User: Which surface does this 73-residue minibinder cover on the ribosomal silencing factor RsfS from Planctomycetota?

Target: MAKKPNEEARIFSLAAAKIAQETHCADVVVLDLQGMSPATDFFVVATGTSNRQMRTVCDEVSQVAREQGFQKYGRAGYEEAKWILLDFVDVVFHVFDEEARAYYDLENLWPDAEQLDVPPHTEPEMPDSEDQSD

Starting binder: RIEEARRQMEELVERLREMGEEMVAGAESEDGDEEADQAYKERLAALFDNFIQMAQVNFANFVVRVRAAEANN

The predicted pose of the binder on its target:
Amino acid sequence: MAKKPNEEARIFSLAAAKIAQETHCADVVVLDLQGMSPATDFFVVATGTSNRQMRTVCDEVSQVAREQGFQKYGRAGYEEAKWILLDFVDVVFHVFDEEARAYYDLENLWPDAEQLDVPPHTEPEMPDSEDQSD
Amino acid sequence: RIEEARRQMEELVERLREMGEEMVAGAESEDGDEEADQAYKERLAALFDNFIQMAQVNFANFVVRVRAAEANN
């Protein structure tokens, strides 16, 4: 039986994007490819600034995927760290170094895809509320 | 124009084909056994085929838009 649009994958892709932002990756986007690609439902795309950072964000995304029940199918490019691809089947996470991001221009392959708003990591602008228990 | 766009599309397709071959050759599945690795390599090749298809579709759409603009003149 066909399932509805993949809400769990949408939630995971946004969580992965927030991890990339919190790890200081640049130009983080989430593309909704449902109905446009036979291969997957969402891409997460980010730009890293060093091989270590790129591997770190990939390791953290993999950990969150495990906690959320998204089994990683496989990965590619991890050792070279120019373009690392983590394949969770319904979500594919991509992190590029700056040169590779421009060279492959991956996100523009689907110019009509919806780009989801990734909430920025900002401190809330709340008035002095009861949250100050002390 | 159209010929420049075709050249750019063909260059992108070649870049994607080359990287896809490199990634597929080095791909490792989560399970790591020989049959799972082969299945993942086929999955990864399908992803890159889709990238290449989209580059070609975007060029075709560009040609349609250029021809529509010329017809309005």
């Amino acid at each position: 039986m066909a399932k509805k649009p993949n809400e769990e994958a949408r939630i995971f892709s946004l969580a992965a994007a927030k991890i990339a932002q919190e790890t200081h990756c640049a130009d983080v986007v989430v593309l909704d490819l449902q109905g446009m690609s036979p291969a997957t439902d969402f891409f997460v795309v980010a730009t890293g600034t060093s091989n270590r950072q790129m591997r770190t964000v990939c390791d953290e995304v993999s950990q969150v995927a495990r906690e959320q029940g998204f089994q990683k199918y496989g990965r590619a490019g991890y050792e070279e760290a120019k373009w690392i691809l983590l394949d969770f089947v319904d979500v594919v996470f991509h992190v590029f170094d700056e040169e590779a991001r421009a060279y492959y221009d991956l996100e523009n392959l689907w110019p009509d895809a919806e780009q989801l708003d990734v909430p920025p990591h900002t401190e809330p602008e709340m008035p002095d509320s009861e949250d100050q228990s002390d | 124009r159209i010929e420049e766009a075709r050249r750019q599309m063909e260059e992108l397709v070649e870049r994607l084909r080359e990287m896809g071959e490199e990634m597929v050759a080095g791909a490792e599945s989560e399970d790591g056994d020989e049959e799972a690795d082969q299945a993942y390599k086929e999955r990864l090749a399908a992803l890159f085929d889709n990238f290449i298809q989209m580059a070609q579709v975007n060029f075709a759409n560009f040609v349609v838009r250029v021809r529509a603009a010329e017809a309005n003149n």

Model: Two binder helices and their connecting loop cover the target's strands around Tyr73 and Trp83, along with neighbouring loops and the helical patch from Tyr103 to Leu109. All structures and binding outcomes here are computed, and none has been measured.

User: Does the binder variant p.Arg15Trp/p.Phe51Val lose affinity?

Model: Yes, predicted affinity falls, so the start remains the parent sequence. In the binder's second helix, Phe51 nestles against target Phe43, Trp83, Leu106, Leu109 and Trp110, whereas valine only grazes the last three. In its first helix, Trp15 still meets target Tyr103 and Tyr104 but lacks arginine's hydrogen bond to the Tyr103 backbone. Either loss could be responsible.

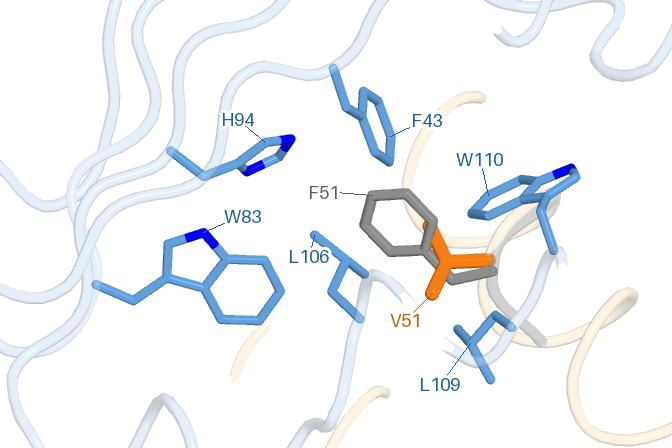
Binder p.Phe51Val, with the old side chain gray, the new one orange, and target residues including Phe43, Trp83 and Trp110 blue. Here and below, any dashes link polar atoms that lie close in one sampled model; some don't hold up in repeat predictions, and the text doesn't count them.

User: Is p.Tyr40Arg/p.Asn50His neutral for binding?

Model: Yes, it is predicted to be about neutral, and the parent sequence stays. On the second helix, Arg40 gives up tyrosine's packing with target Gly74, Arg75 and Asp87 but hydrogen-bonds to the Tyr73 backbone. Binder His50 keeps the bond to target Ser37 and adds packing there and on Pro38 and Trp110. Gains and losses may cancel.

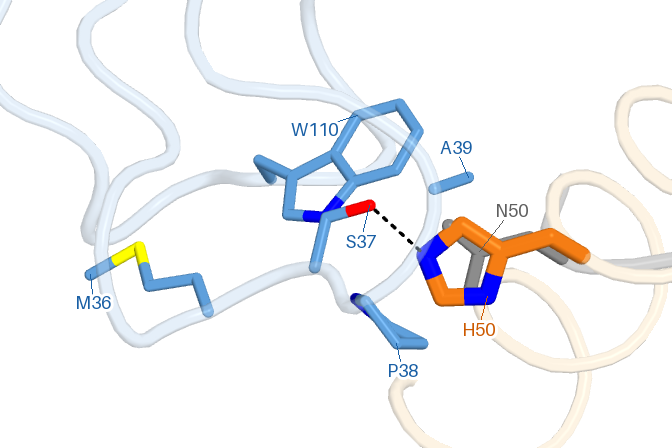
Binder p.Asn50His beside target Ser37, Pro38 and Trp110.

User: How does p.Met19Val bind compared with the parent sequence?

Model: It is predicted to bind more tightly and is carried forward. Both side chains reach target Trp83 and Tyr104 from the first helix, so the contacts leave the gain unexplained.

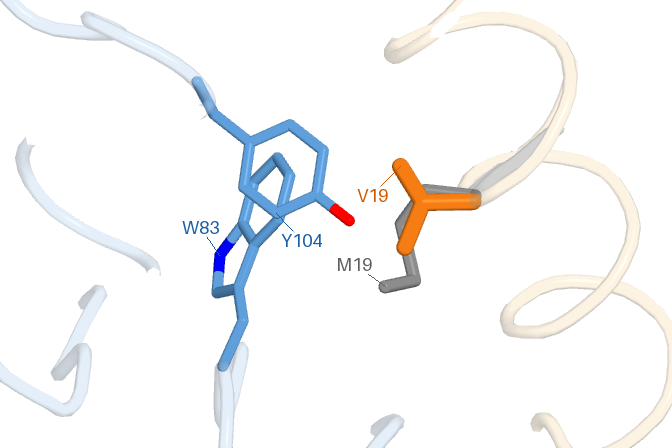
Binder p.Met19Val with target Trp83 and Tyr104.

User: What is the impact of p.Tyr40Phe on binding strength?

Model: Computed binding strength increases, and the mutation joins the parent sequence. The ring still lies against target Tyr73, Gly74, Arg75 and Asp87, while binder Glu28 gains contact with Arg75. Removing the hydroxyl may make the ring easier to bury.

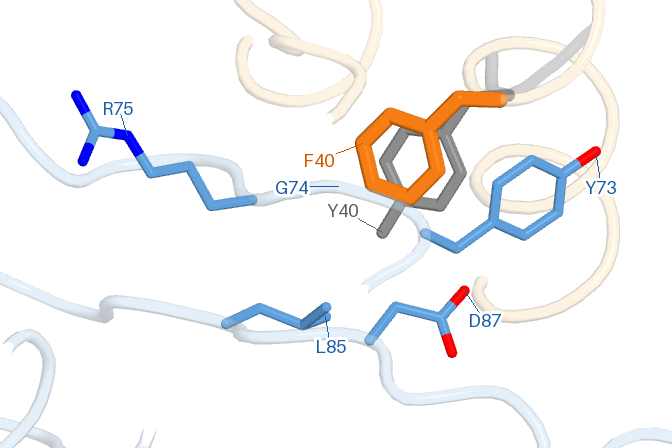
Binder p.Tyr40Phe among target Tyr73, Gly74, Arg75 and Asp87.

User: Does p.Phe48Leu cost affinity?

Model: Yes, modelled affinity drops, so Phe48 stays. This second-helix ring rests on target Trp83 and Leu85, while leucine merely brushes Trp83. Being hydrophobic is apparently insufficient without the reach of a ring.

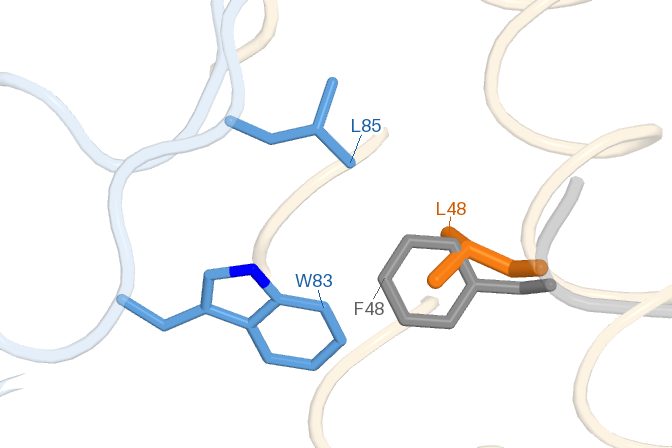
Binder p.Phe48Leu near target Trp83 and Leu85.

User: Is p.Asp31Glu/p.Asp33Gly a neutral change?

Model: No, it is predicted to be beneficial, and both mutations are kept. Neither loop position makes lasting contact with the target before or after. An effect on loop shape is possible, but the contacts offer no explanation, and neither mutation can be credited alone.

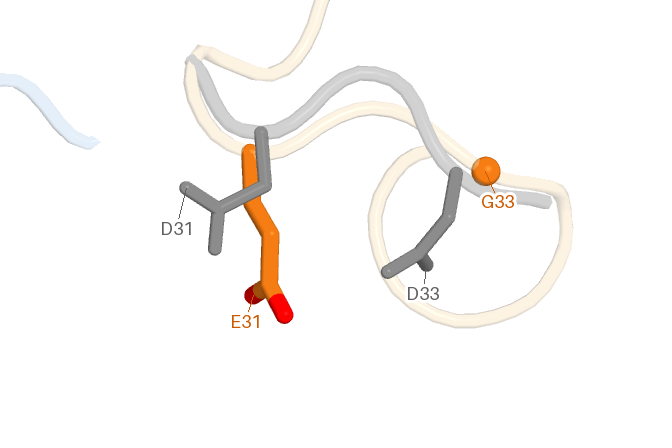
Binder p.Asp31Glu/p.Asp33Gly, with no target residue near enough to draw.

User: Describe how p.Arg43Lys binds relative to the parent sequence.

Model: It is expected to bind about as well and is not adopted. From the second helix, lysine retains the salt bridge to target Asp87 and contact with Tyr73, but loses arginine's hydrogen bonds to the Ala39 and Val89 backbones. Those bonds seem dispensable while the charge pairing remains.

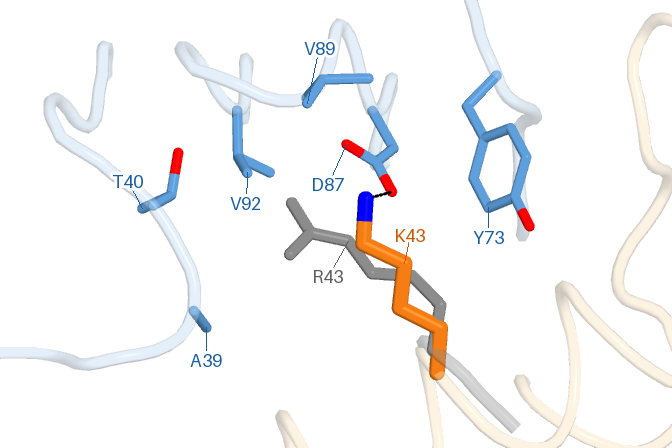
Binder p.Arg43Lys with target Ala39, Tyr73, Asp87 and Val89.

User: What does p.Glu28Leu do to binding strength?

Model: Predicted strength is essentially unaffected, and Glu28 stays. This loop residue loses its salt bridge and packing with target Arg75, but their backbone-to-backbone hydrogen bond survives. The side chain therefore appears to contribute little.

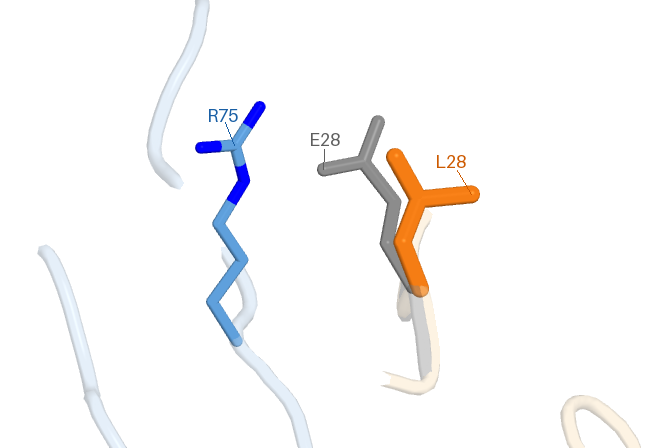
Binder p.Glu28Leu beside target Arg75.

User: Does the p.Ala27Tyr design lose affinity?

Model: Yes, the predicted loss is large, and it is set aside. In the loop, alanine lightly touches target Arg75 and Ala76, and tyrosine only skims Arg75. Despite new packing elsewhere, binder Glu28 loses its hold on target Arg75, backbone bond included. The bulky ring probably displaces the loop.

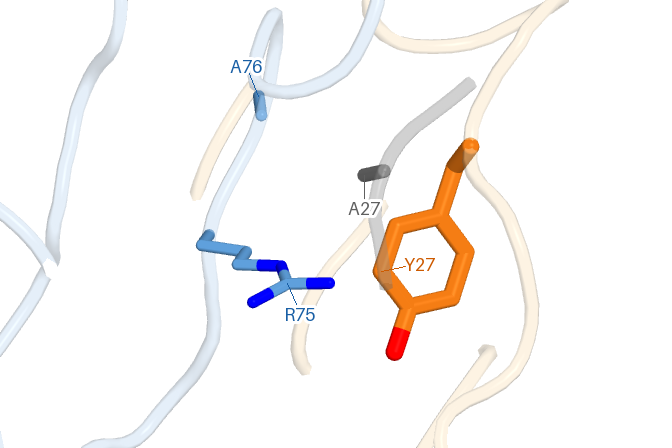
Binder p.Ala27Tyr near target Arg75 and Ala76.

User: Is p.Asn58Glu neutral as far as binding goes?

Model: No, it is computed to be detrimental, so Asn58 stays on the second helix. Glutamate still meets target Pro111 but loses the hydrogen bond to the Leu109 backbone, plausibly because it cannot donate one as asparagine does. Binder Arg15 also loses its bond to target Tyr103.

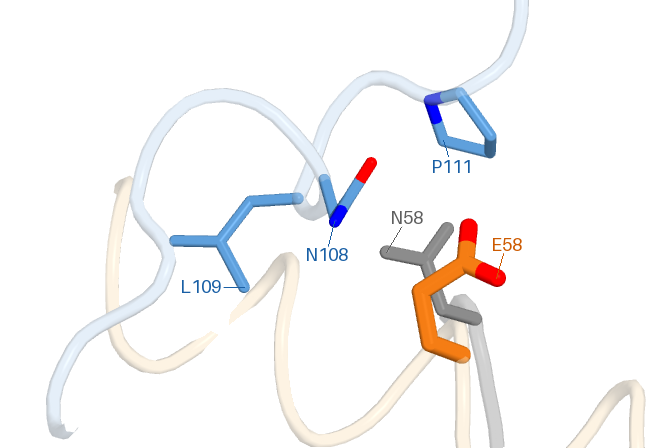
Binder p.Asn58Glu with target Asn108, Leu109 and Pro111.

User: How does p.Arg15Met/p.Ala55Lys compare with the parent sequence?

Model: It is predicted to bind far more weakly and is dropped. No reliable bound arrangement emerges, so its contacts are unknown. Methionine cannot reproduce arginine's hydrogen bond to target Tyr103, and lysine brings bulk and charge to a second-helix site bordering target Leu109. Either could contribute.

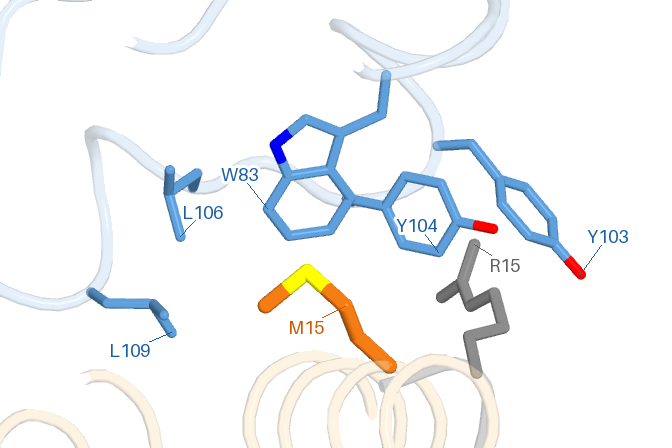
Binder p.Arg15Met, overlaid on the parent sequence's pose, near target Tyr103 and Tyr104.

User: Identify the impact of p.Phe48Pro.

Model: Predicted binding strength falls sharply, and the parent sequence stands. The variant cannot be placed on the target with confidence. Proline removes the ring that meets target Trp83 and, lacking a backbone amide hydrogen, probably disrupts the second helix.

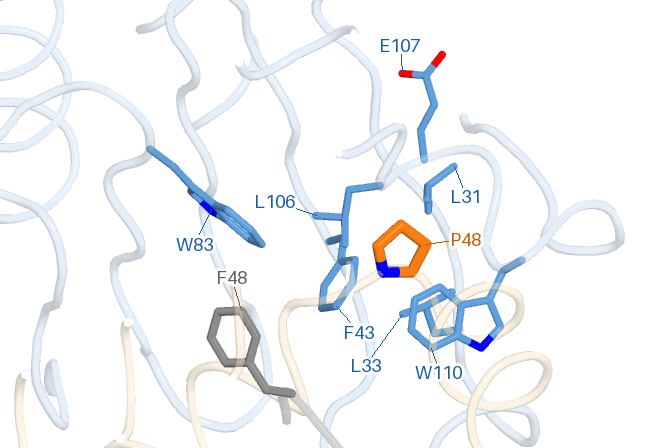
Binder p.Phe48Pro, overlaid on the parent sequence's pose, with target Phe43, Trp83 and Trp110.

User: Is affinity lost with p.Glu30Lys?

Model: Yes, predicted affinity declines, so the loop keeps Glu30. Lysine preserves the backbone bond to target Tyr73 and touches Gln71 and Lys72, but the salt bridge to Lys72 disappears. Replacing an attractive pair with two positive charges is the likely cost.

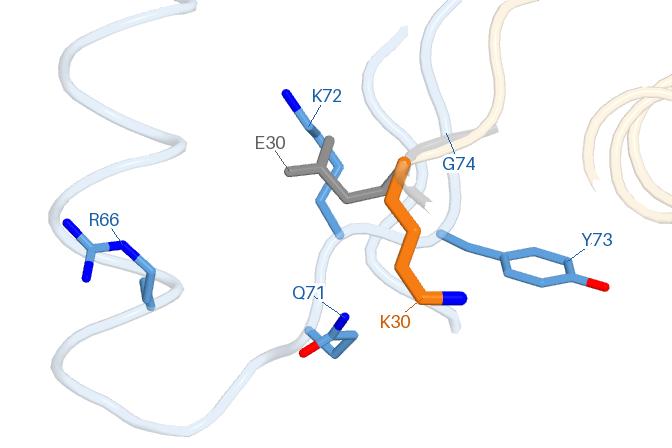
Binder p.Glu30Lys beside target Gln71, Lys72 and Tyr73.

User: Is p.Phe48Trp a neutral mutation?

Model: Yes, it is modelled as roughly neutral, and Phe48 is retained. Tryptophan maintains contact with target Trp83 and also reaches Leu85. Alongside the leucine and proline designs, this suggests a preference for an aromatic ring.

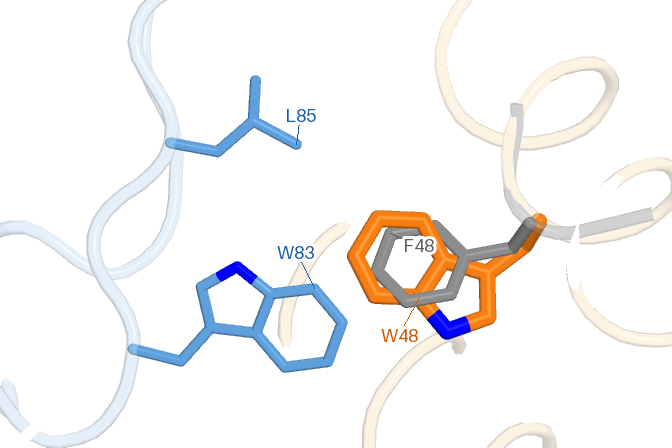
Binder p.Phe48Trp with target Trp83 and Leu85.

User: Describe the binding of p.Val19Phe/p.Phe40Val against that of the parent sequence.

Model: Expected binding is much weaker, and neither mutation is kept. Binder Phe19 still meets target Trp83 and Tyr104, but Val40 no longer reaches target Arg75 or Asp87. The backbone bond between binder Glu30 and target Tyr73 also goes. Crowding at 19, lost packing at 40, or both could explain it.

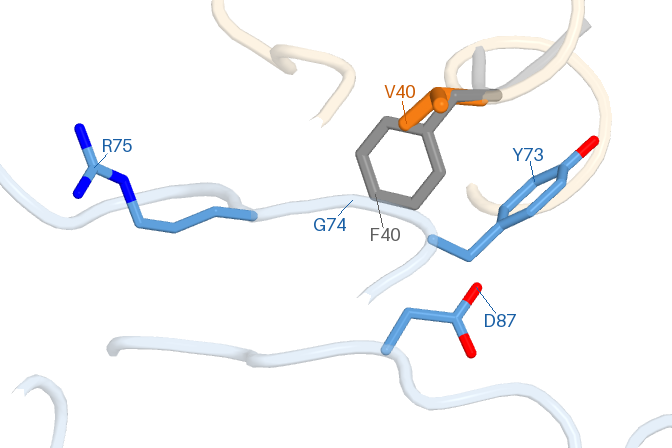
Binder p.Phe40Val among target Tyr73, Gly74, Arg75 and Asp87.

User: How does p.Ala27Trp/p.Glu28Asp affect binding strength?

Model: Computed strength decreases greatly, so the pair is discarded. Binder Trp27 settles against target Gly74 and Arg75, but Asp28 makes no stable contact. Both of the loop's backbone bonds, to target Arg75 and Tyr73, are lost. This fits bulk at 27 shifting the loop, although aspartate may share the blame.

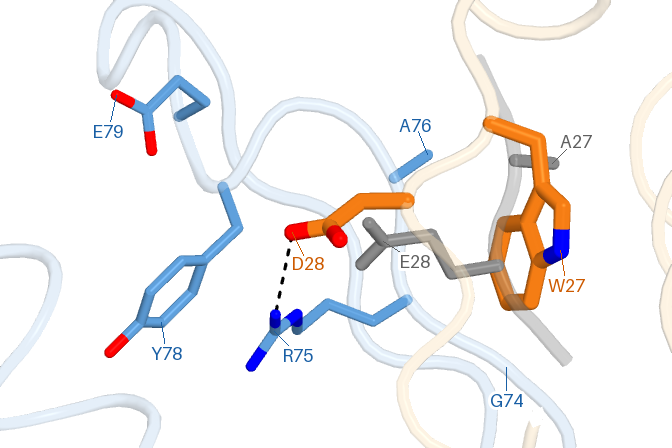
Binder p.Ala27Trp/p.Glu28Asp near target Gly74, Arg75 and Ala76.

User: Which design ranks highest overall?

Model: The one carrying p.Met19Val/p.Asp31Glu/p.Asp33Gly/p.Tyr40Phe. It has a confidently modelled interface and is predicted to bind far better than the start.

Final binder: RIEEARRQMEELVERLREVGEEMVAGAESEEGGEEADQAFKERLAALFDNFIQMAQVNFANFVVRVRAAEANN

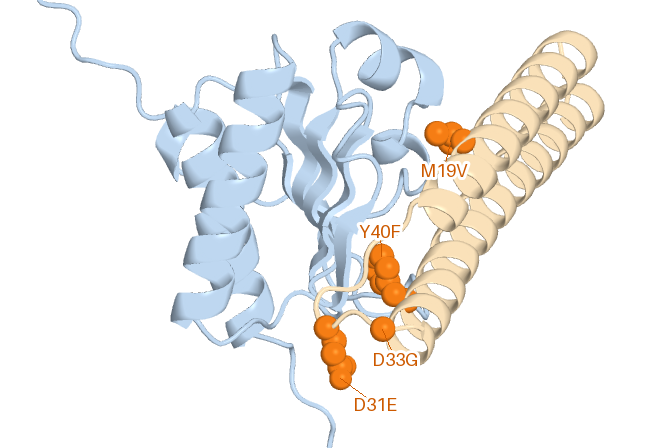
The final complex, with the target pale blue, the binder pale orange, and side chains that differ from the start as orange spheres.

User: What does this target want from a binder?

Model: The predictions favor a hydrophobic face over target Trp83, Tyr104, Leu109 and Trp110. On the binder, that means phenylalanine or tryptophan at 48, valine over methionine at 19, and probably Phe51, though it is only changed in a pair. Binder Leu12, Leu16, Met23, Leu44 and Met54 add packing but are untested. Beside target Tyr73, phenylalanine is favored at binder position 40.

Around this core, they favor a positive side chain at 43 for target Asp87, glutamate at 30 for target Lys72, and a hydrogen-bond donor at 58 for the target's Leu109 backbone. Binder Arg15 may matter too, though that evidence also comes from pairs. The loop seems to need its backbone bonds to target Tyr73 and Arg75, with a small residue at 27; the salt bridge at 28 is optional, and Glu31 with Gly33 helps without steady contact.

The predictions argue against bulk at 27, lysine at 30, leucine or proline at 48, glutamate at 58, and the combinations Phe19 with Val40 and Met15 with Lys55.